Q: The target is a LURP-one-related family protein from Bacillota.

Target sequence: MKKLFIKQKVFKITDHYPITDENQETIYQVDQDFKLIGNTVRVSDKYGSELFVVSKEVFTLLPRFVVRFANGNEVVLKSRFTLFNKEIDIDPDGLKLFLKGDFFDHNFSLYENNTQIGSITEEYFTWGDTFVLTINDESKQDLIVAIMIAVDCIKDDQEKRR

Starting nanobody, numbered sequentially along the chain: QVQLVESGGGLVQPGGSLRLSCAASRSNIRLDLPGWYRQAPGKERESVASHISRDSTYYADSVKGRFTISRDNAKNTVYLQMNSLKPEDTAVYYCTTIDPEELRLSWGQGTQVTVSS

Folding the sequences together gives this model.
Amino acid sequence: MKKLFIKQKVFKITDHYPITDENQETIYQVDQDFKLIGNTVRVSDKYGSELFVVSKEVFTLLPRFVVRFANGNEVVLKSRFTLFNKEIDIDPDGLKLFLKGDFFDHNFSLYENNTQIGSITEEYFTWGDTFVLTINDESKQDLIVAIMIAVDCIKDDQEKRR
Amino acid sequence: QVQLVESGGGLVQPGGSLRLSCAASRSNIRLDLPGWYRQAPGKERESVASHISRDSTYYADSVKGRFTISRDNAKNTVYLQMNSLKPEDTAVYYCTTIDPEELRLSWGQGTQVTVSS
Repeated sequence: MKKLFIKQKVFKITDHYPITDENQETIYQVDQDFKLIGNTVRVSDKYGSELFVVSKEVFTLLPRFVVRFANGNEVVLKSRFTLFNKEIDIDPDGLKLFLKGDFFDHNFSLYENNTQIGSITEEYFTWGDTFVLTINDESKQDLIVAIMIAVDCIKDDQEKRR
Repeated sequence: QVQLVESGGGLVQPGGSLRLSCAASRSNIRLDLPGWYRQAPGKERESVASHISRDSTYYADSVKGRFTISRDNAKNTVYLQMNSLKPEDTAVYYCTTIDPEELRLSWGQGTQVTVSS
């Protein structure tokens, strides 16, 4: 089990922010690019080497995100969010994930079947309020981070349409 | 309310160098994760370089290896050293800081950099 940290003061405020360990050392660098059509989020290690890129597919009926990893592999995250059921299908792996909790308040858990693979919570520290990502299945760390980024993009789209 | 003042812009030949400076107008206001943006005429504003954390910085791909962000905490000042300047670097350059009271970026008025032969 591993914990990752994002300070609230940078999240959605700056275009470039770190995701850190408990010692505030950078594990991921997150860089947001705005484009006229479509948005991308680049995620690299502390040395600037690309790890993966999350892109929203444009002109889709339901939100879809492509995650391209540095090794050339791609997965597509297909969200199916309803009032009672929040699922993410992952192609081509065939993985189905379920979110439990309040995704609007950054307080939810991510499940594969009945097993929690990750979660996000808000915690207070002396340096300020922080989102804490708990990675239960460390073999899926990059994917879980990519999903958290994609879920936040879905939230932004829904708020814009209100 | 944080006010930022940029300086060091000007006209320079291609291949030349400039050093931009930015300080808060009030000495008791500490810059927080300061950075630099630029906007060329008719283009969208873009991030050039910024402090991401105490130990980490961001650079746009178009400036990596040529530009260096640095800061002097004693002077509460952030710098952008711009080397090997190209005509494409022509823009108004803005410094930024996190505004903790408003939970947004505060922006300076900008300084013009023109790279022309």

A: Every structure and binding change discussed here is a computed prediction, not an observation.

Q: Are Asp32→Trp and Leu33→Val, in the binder's CDR1, likely to make it stickier toward the target?

A: No, it is predicted to be less sticky. Asp32 forms a salt bridge with target Lys9, while Leu33 only grazes Lys9 and Val10. The variant has no reliable pose, but losing the charge pair is a plausible cause. The starting design remains the reference, the best so far.

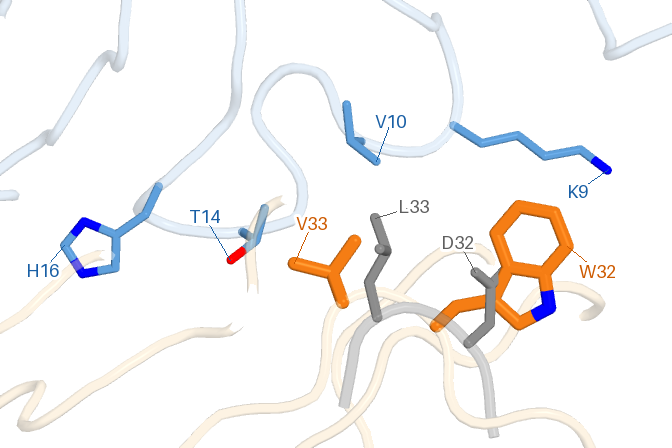
Asp32→Trp and Leu33→Val near target Lys9, Val10, Thr14 and His16, with old side chains gray, new ones orange and target residues blue. These views use one predicted model apiece and draw its polar contacts as dashes; a bond that most other predictions lack is treated as absent in the text.

Q: Weaker or stronger: the binder with Asp32→Tyr and, in CDR2, Tyr58→Val?

A: Weaker, by prediction, and its placement is uncertain. Tyrosine lacks the charge that pairs with target Lys9, and valine may be too short to lie against target His16 and Asp31 as Tyr58 does.

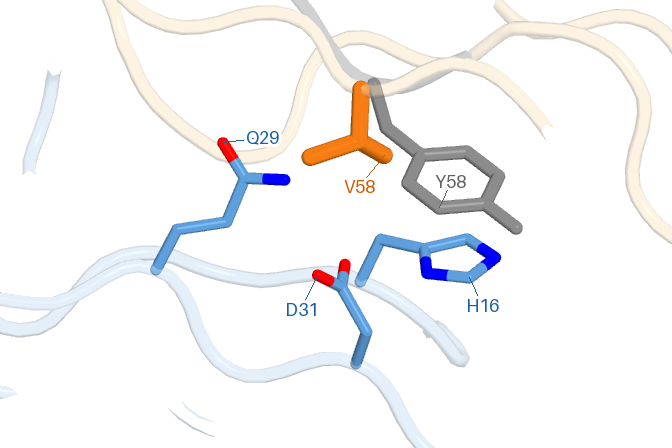
Tyr58→Val, laid onto the earlier pose, beside target His16, Gln29 and Asp31.

Q: Is Pro100→Tyr, in CDR3, expected to increase affinity?

A: No; a decrease is expected. Pro100 has no steady target contact and the variant has no dependable pose, so contacts do not explain this.

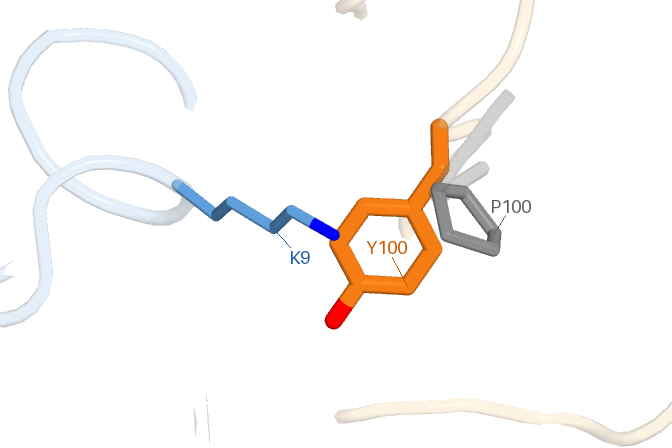
Pro100→Tyr near target Lys9.

Q: True or false: Ser53→Thr with Thr57→Ser, both in CDR2, would outperform the reference.

A: True, it is predicted to bind better. Ser53 only brushes target Pro18 and Thr26, whereas threonine, with its extra methyl, rests against Pro18. Position 57 gives up a faint touch on target Gln29. The new packing may help, though this step cannot separate the replacements. Both enter the reference.

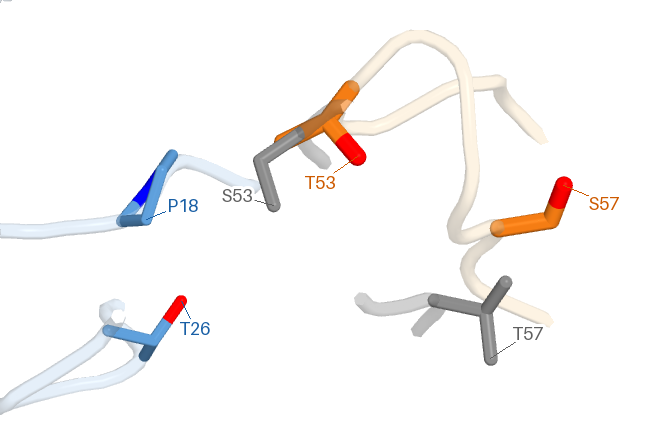
Ser53→Thr and Thr57→Ser with target Pro18 and Thr26.

Q: Is the CDR3 variant Leu103→Glu a poorer binder than the reference?

A: Yes, a poorer one in the prediction. Both side chains lie against target Ile13, and binder Leu33, Thr53 and Ser56 even gain contacts. Perhaps the carboxylate is costly beside a hydrophobic residue when it finds no charged partner.

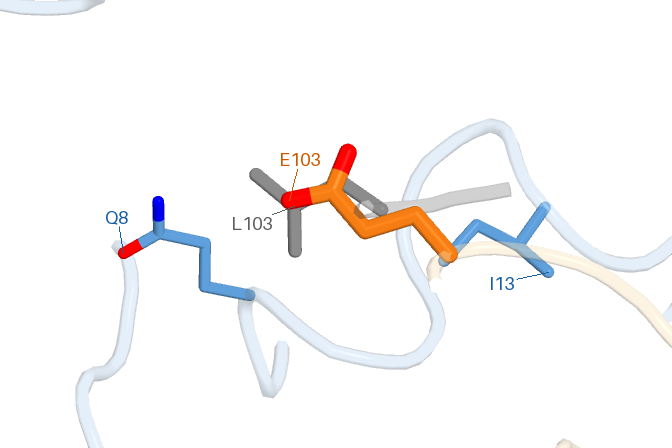
Leu103→Glu near target Gln8 and Ile13.

Q: Are Leu33→Gly and, in CDR3, Ile98→Val likely to make the binder stickier?

A: No, it is predicted to be far less sticky, with no trustworthy pose. Ile98 sits against target Lys9 and Thr14, and Leu33 skims Lys9 and Val10. Trimming both may leave that patch poorly filled, and glycine may loosen CDR1.

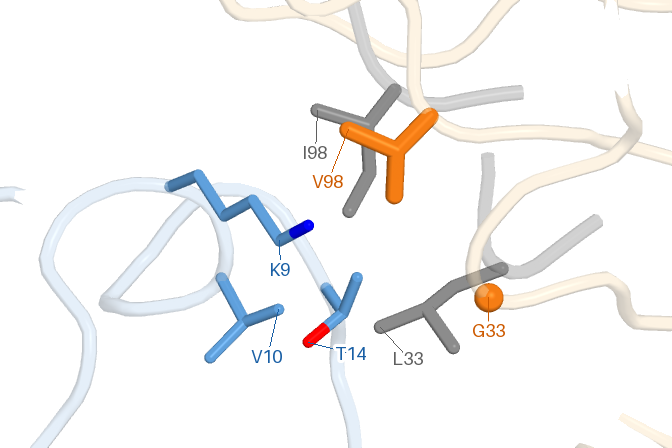
Leu33→Gly and Ile98→Val near target Lys9, Val10 and Thr14.

Q: Weaker or stronger: Ser50→Thr in CDR2 with Leu103→Phe?

A: Weaker, as modelled. Thr50 packs against target His16, which serine hardly reaches, and Phe103 keeps the contact with target Ile13. Binder Leu33 and Ser56 gain contacts, while Ile52 loses target Tyr17. These mixed changes offer no clear explanation.

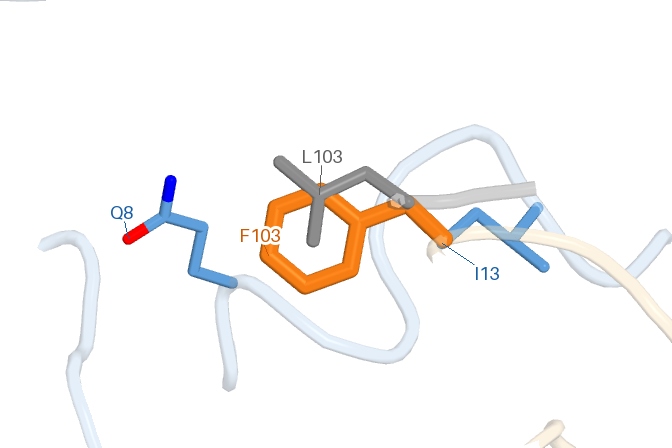
Leu103→Phe near target Gln8 and Ile13.

Q: Are Tyr58→Arg and Ile98→Phe expected to increase affinity?

A: No; a large decrease is expected, and no pose is convincing. Arginine removes the ring that lies on target His16, and phenylalanine may be too bulky for Ile98's place by target Lys9 and Thr14. Either could be responsible.

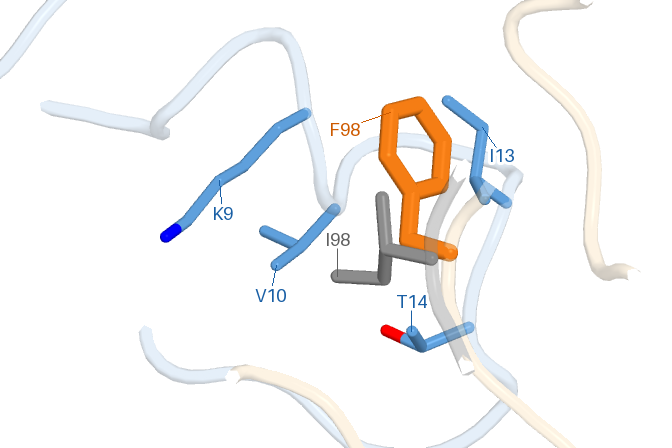
Ile98→Phe, laid onto the earlier pose, among target Lys9, Val10, Ile13 and Thr14.

Q: True or false: Thr53→Lys with Ile98→Phe would outperform the reference.

A: False, it is predicted to underperform badly, again without a settled pose. A long, charged lysine replaces the compact threonine on target Pro18. Phe98 is common to this step and the previous one, which makes it a suspect, but it is never tried alone.

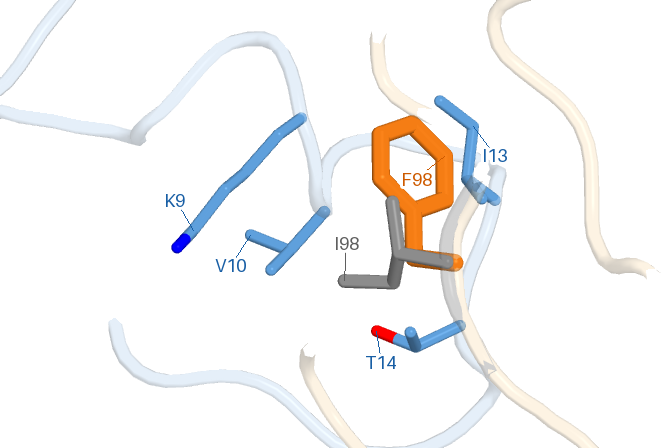
Ile98→Phe, overlaid on the earlier pose, with target Lys9, Val10, Ile13 and Thr14.

Q: Is the CDR2 variant Ile52→Val a poorer binder?

A: No, it is predicted to be about equivalent. Isoleucine touches target His16, Tyr17, Pro18 and Gln29, while the shorter valine keeps only His16 and Tyr17, apparently at little cost. The reference retains Ile52.

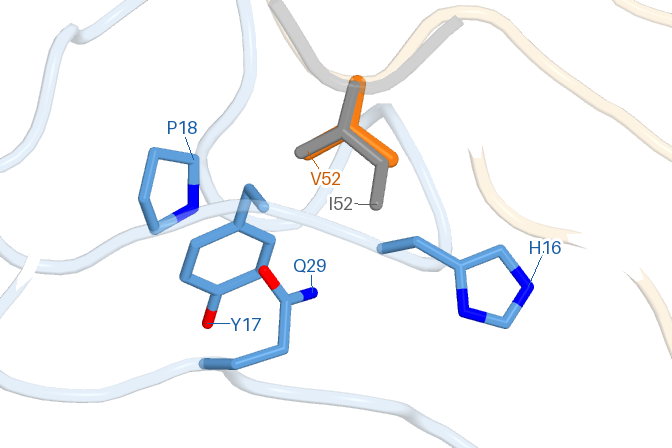
Ile52→Val with target His16, Tyr17, Pro18 and Gln29.

Q: Is Ile52→Leu likely to make the binder stickier?

A: Yes, it is predicted to be stickier. Leucine meets the same target residues as isoleucine, but the pose shifts. Binder Thr53 gains a hydrogen bond to target Thr26, and Leu33 settles against target Val10. In exchange, binder Leu103 and Leu105 leave target Ile13, and Asp55 approaches the similarly negative target Glu25. Leucine branches farther from the backbone than isoleucine or valine, which may allow a better seating. Leu52 joins the reference.

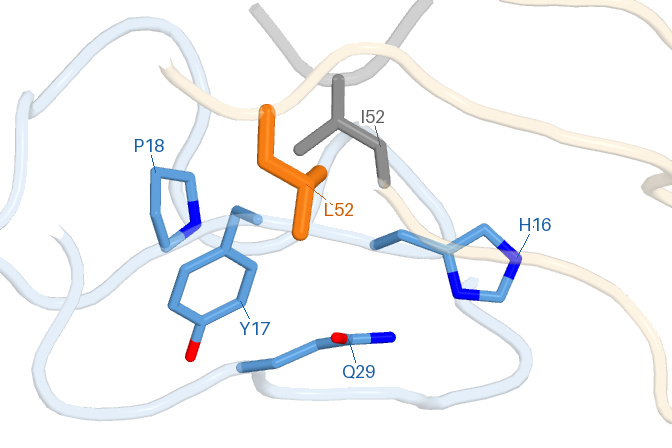
Ile52→Leu with target His16, Tyr17, Pro18 and Gln29.

Q: Weaker or stronger: Asp55→Glu with Ser56→Thr, in CDR2?

A: Weaker, by prediction. Asp55 forms a salt bridge with target Lys46, and Ser56 rests against that lysine. The larger pair keeps the hydrogen bonds to target Thr26 but loses both Lys46 contacts, while the negative charge stays near target Glu25. Binder Ile98 also loses target Ile13, although Arg45 gains a backbone hydrogen bond with target Lys35. Short side chains seem to fit this turn better.

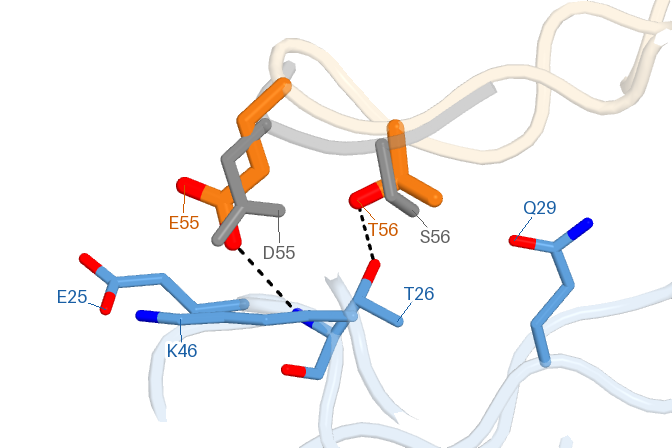
Asp55→Glu and Ser56→Thr with target Glu25, Thr26, Gln29 and Lys46.

Q: Are Leu52→Met and Tyr58→Lys expected to increase affinity?

A: No; a large decrease is expected, with no reliable pose. Leu52 covers target His16, Tyr17, Pro18 and Gln29, and Tyr58 covers His16 and Asp31. Flexible chains may fill this surface less well than a branched side chain and a ring.

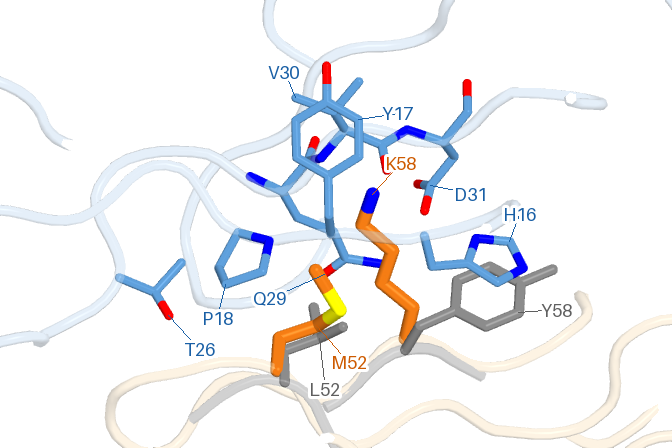
Leu52→Met and Tyr58→Lys, laid onto the earlier pose, near target His16, Tyr17, Pro18, Gln29 and Asp31.

Q: True or false: Ile98→Asn would outperform the reference.

A: False, it is predicted to fall far behind. Ile98 nestles among target Lys9, Val10, Ile13 and Thr14. The variant adopts a different pose, with Asn98 against target Lys86 and Lys100 and hydrogen-bonded to the backbone of target Leu99 and Gly101. As a lone replacement, this suggests that the original site needs a hydrophobic side chain here.

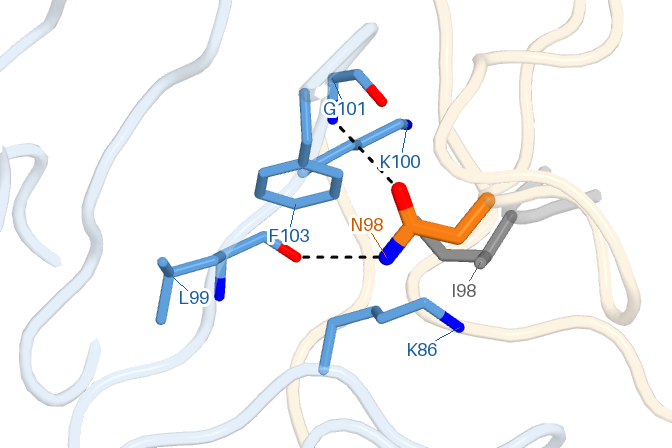
Ile98→Asn, with the old binder laid onto the new pose, near target Lys86, Leu99, Lys100 and Gly101.

Q: Does Asp32→Val with Leu105→Ile, in CDR3, give a poorer binder?

A: Yes, a far poorer one in the prediction, and its placement is unresolved. Leu105 only grazes target Ile13 and Thr14, so losing Asp32's salt bridge to target Lys9 is the more tempting explanation, though it is not isolated.

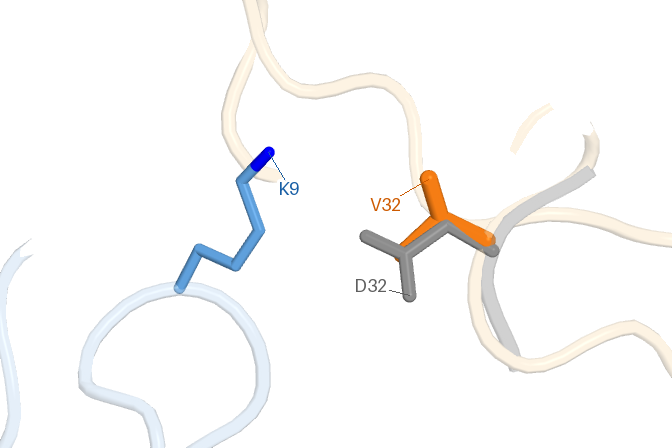
Asp32→Val, laid onto the earlier pose, near target Lys9.

Q: Is Arg54→Gly, in CDR2, likely to make the binder stickier?

A: No, it is predicted to be much less sticky. Neither residue touches the target steadily, but neighbouring Asp55 loses its contact with target Glu25 and its hydrogen bond to the backbone of target Thr26. Glycine may make the turn too flexible to hold Asp55 in place.

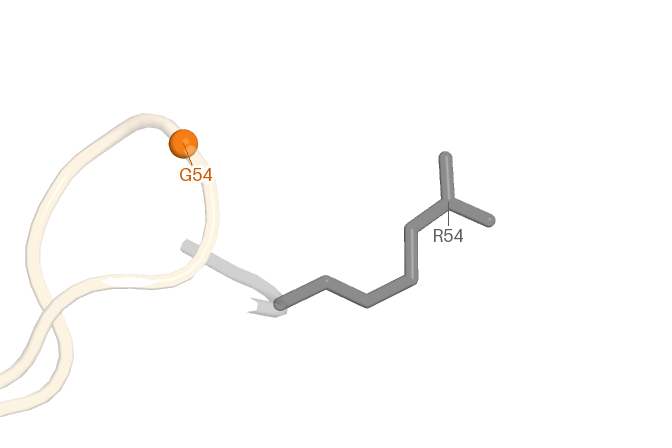
Arg54→Gly, with the old binder laid onto the new pose and no target residue close enough to draw.

Q: Weaker or stronger: Pro100→Tyr together with Leu103→Glu?

A: Stronger, as modelled. Tyr100 reaches target Val10, where proline has no steady contact. Leu103 merely leans on target Lys9, whereas Glu103 packs against Lys9 and Ile13 and forms salt bridges with Lys9 and Lys12. Binder Asp32 switches from Lys9 to target Lys7, Leu33 moves from Val10 to target Pro18, and Ile98 leaves Lys9.

Each replacement fares worse alone in an earlier design. They may depend on each other, or on the intervening CDR2 changes. Both enter the reference.

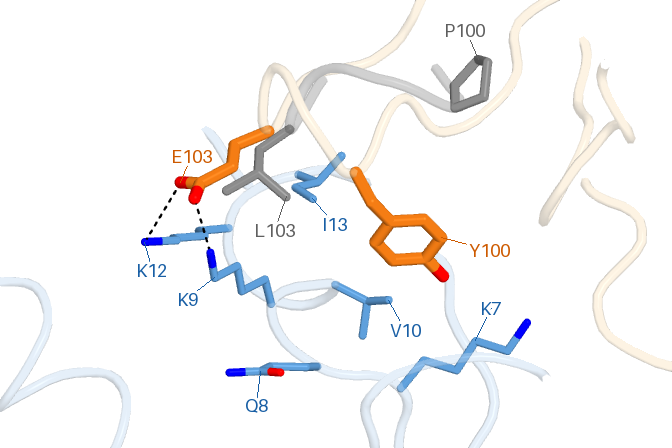
Pro100→Tyr and Leu103→Glu with target Lys7, Lys9, Val10, Lys12 and Ile13.

Q: Is Ser57→Val expected to increase affinity?

A: No; a large decrease is expected, with no dependable pose. Ser57 scarcely touches target Gln29, so contacts explain little. A branched, nonpolar side chain might disturb CDR2.

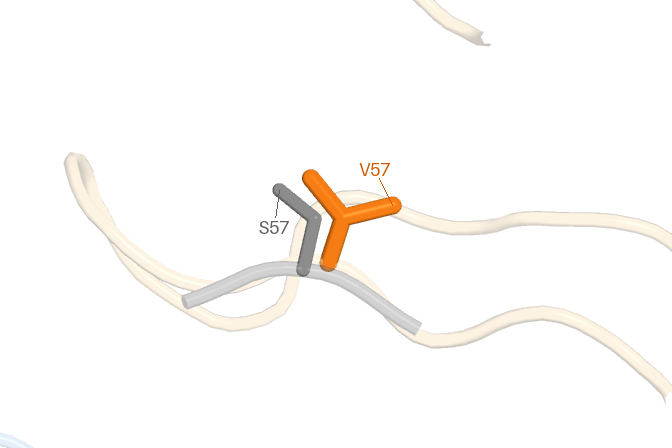
Ser57→Val, with no target residue close enough to draw.

Q: Which design is best overall?

A: The one carrying Ile52→Leu, Ser53→Thr, Thr57→Ser, Pro100→Tyr and Leu103→Glu. It is predicted to bind far better than the start, with a confidently modelled interface.

Its sequence: QVQLVESGGGLVQPGGSLRLSCAASRSNIRLDLPGWYRQAPGKERESVASHLTRDSSYYADSVKGRFTISRDNAKNTVYLQMNSLKPEDTAVYYCTTIDYEEERLSWGQGTQVTVSS

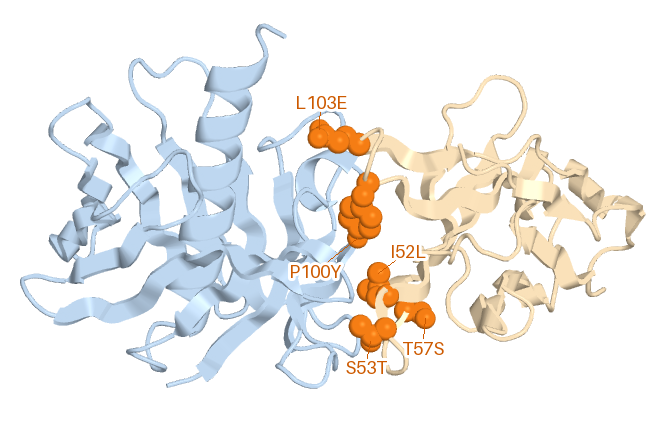
The whole final complex, with the target pale blue, the binder pale orange and side chains that differ from the start as orange spheres.

Q: What does this target want from a binder?

A: The predictions favor close packing along target His16, Tyr17 and Pro18, supplied by binder Leu52, Thr53 and the ring of Tyr58, with Leu33 and Ser50 alongside. Framework Tyr37 and Ser47 hydrogen-bond to target Asp15 and His16, though neither is varied. Target Thr26 and Lys46 suit the short, polar Asp55 and Ser56, supported by Arg54, which in the best design pairs with target Glu25.

Target Val10, Ile13 and Thr14 suit hydrophobic cover from Ile98 and Tyr100. The nearby target Lys7, Lys9 and Lys12 suit acidic partners, Asp32 and Glu103, although Tyr100 and Glu103 are favored only as a pair on the remodelled CDR2.

The predictions argue against asparagine at binder position 98, glycine at 54 and valine at 57. On less direct evidence from paired replacements, they also discourage resizing Ile98, lengthening the side chains at 55 and 56, or removing Asp32's charge or Tyr58's ring.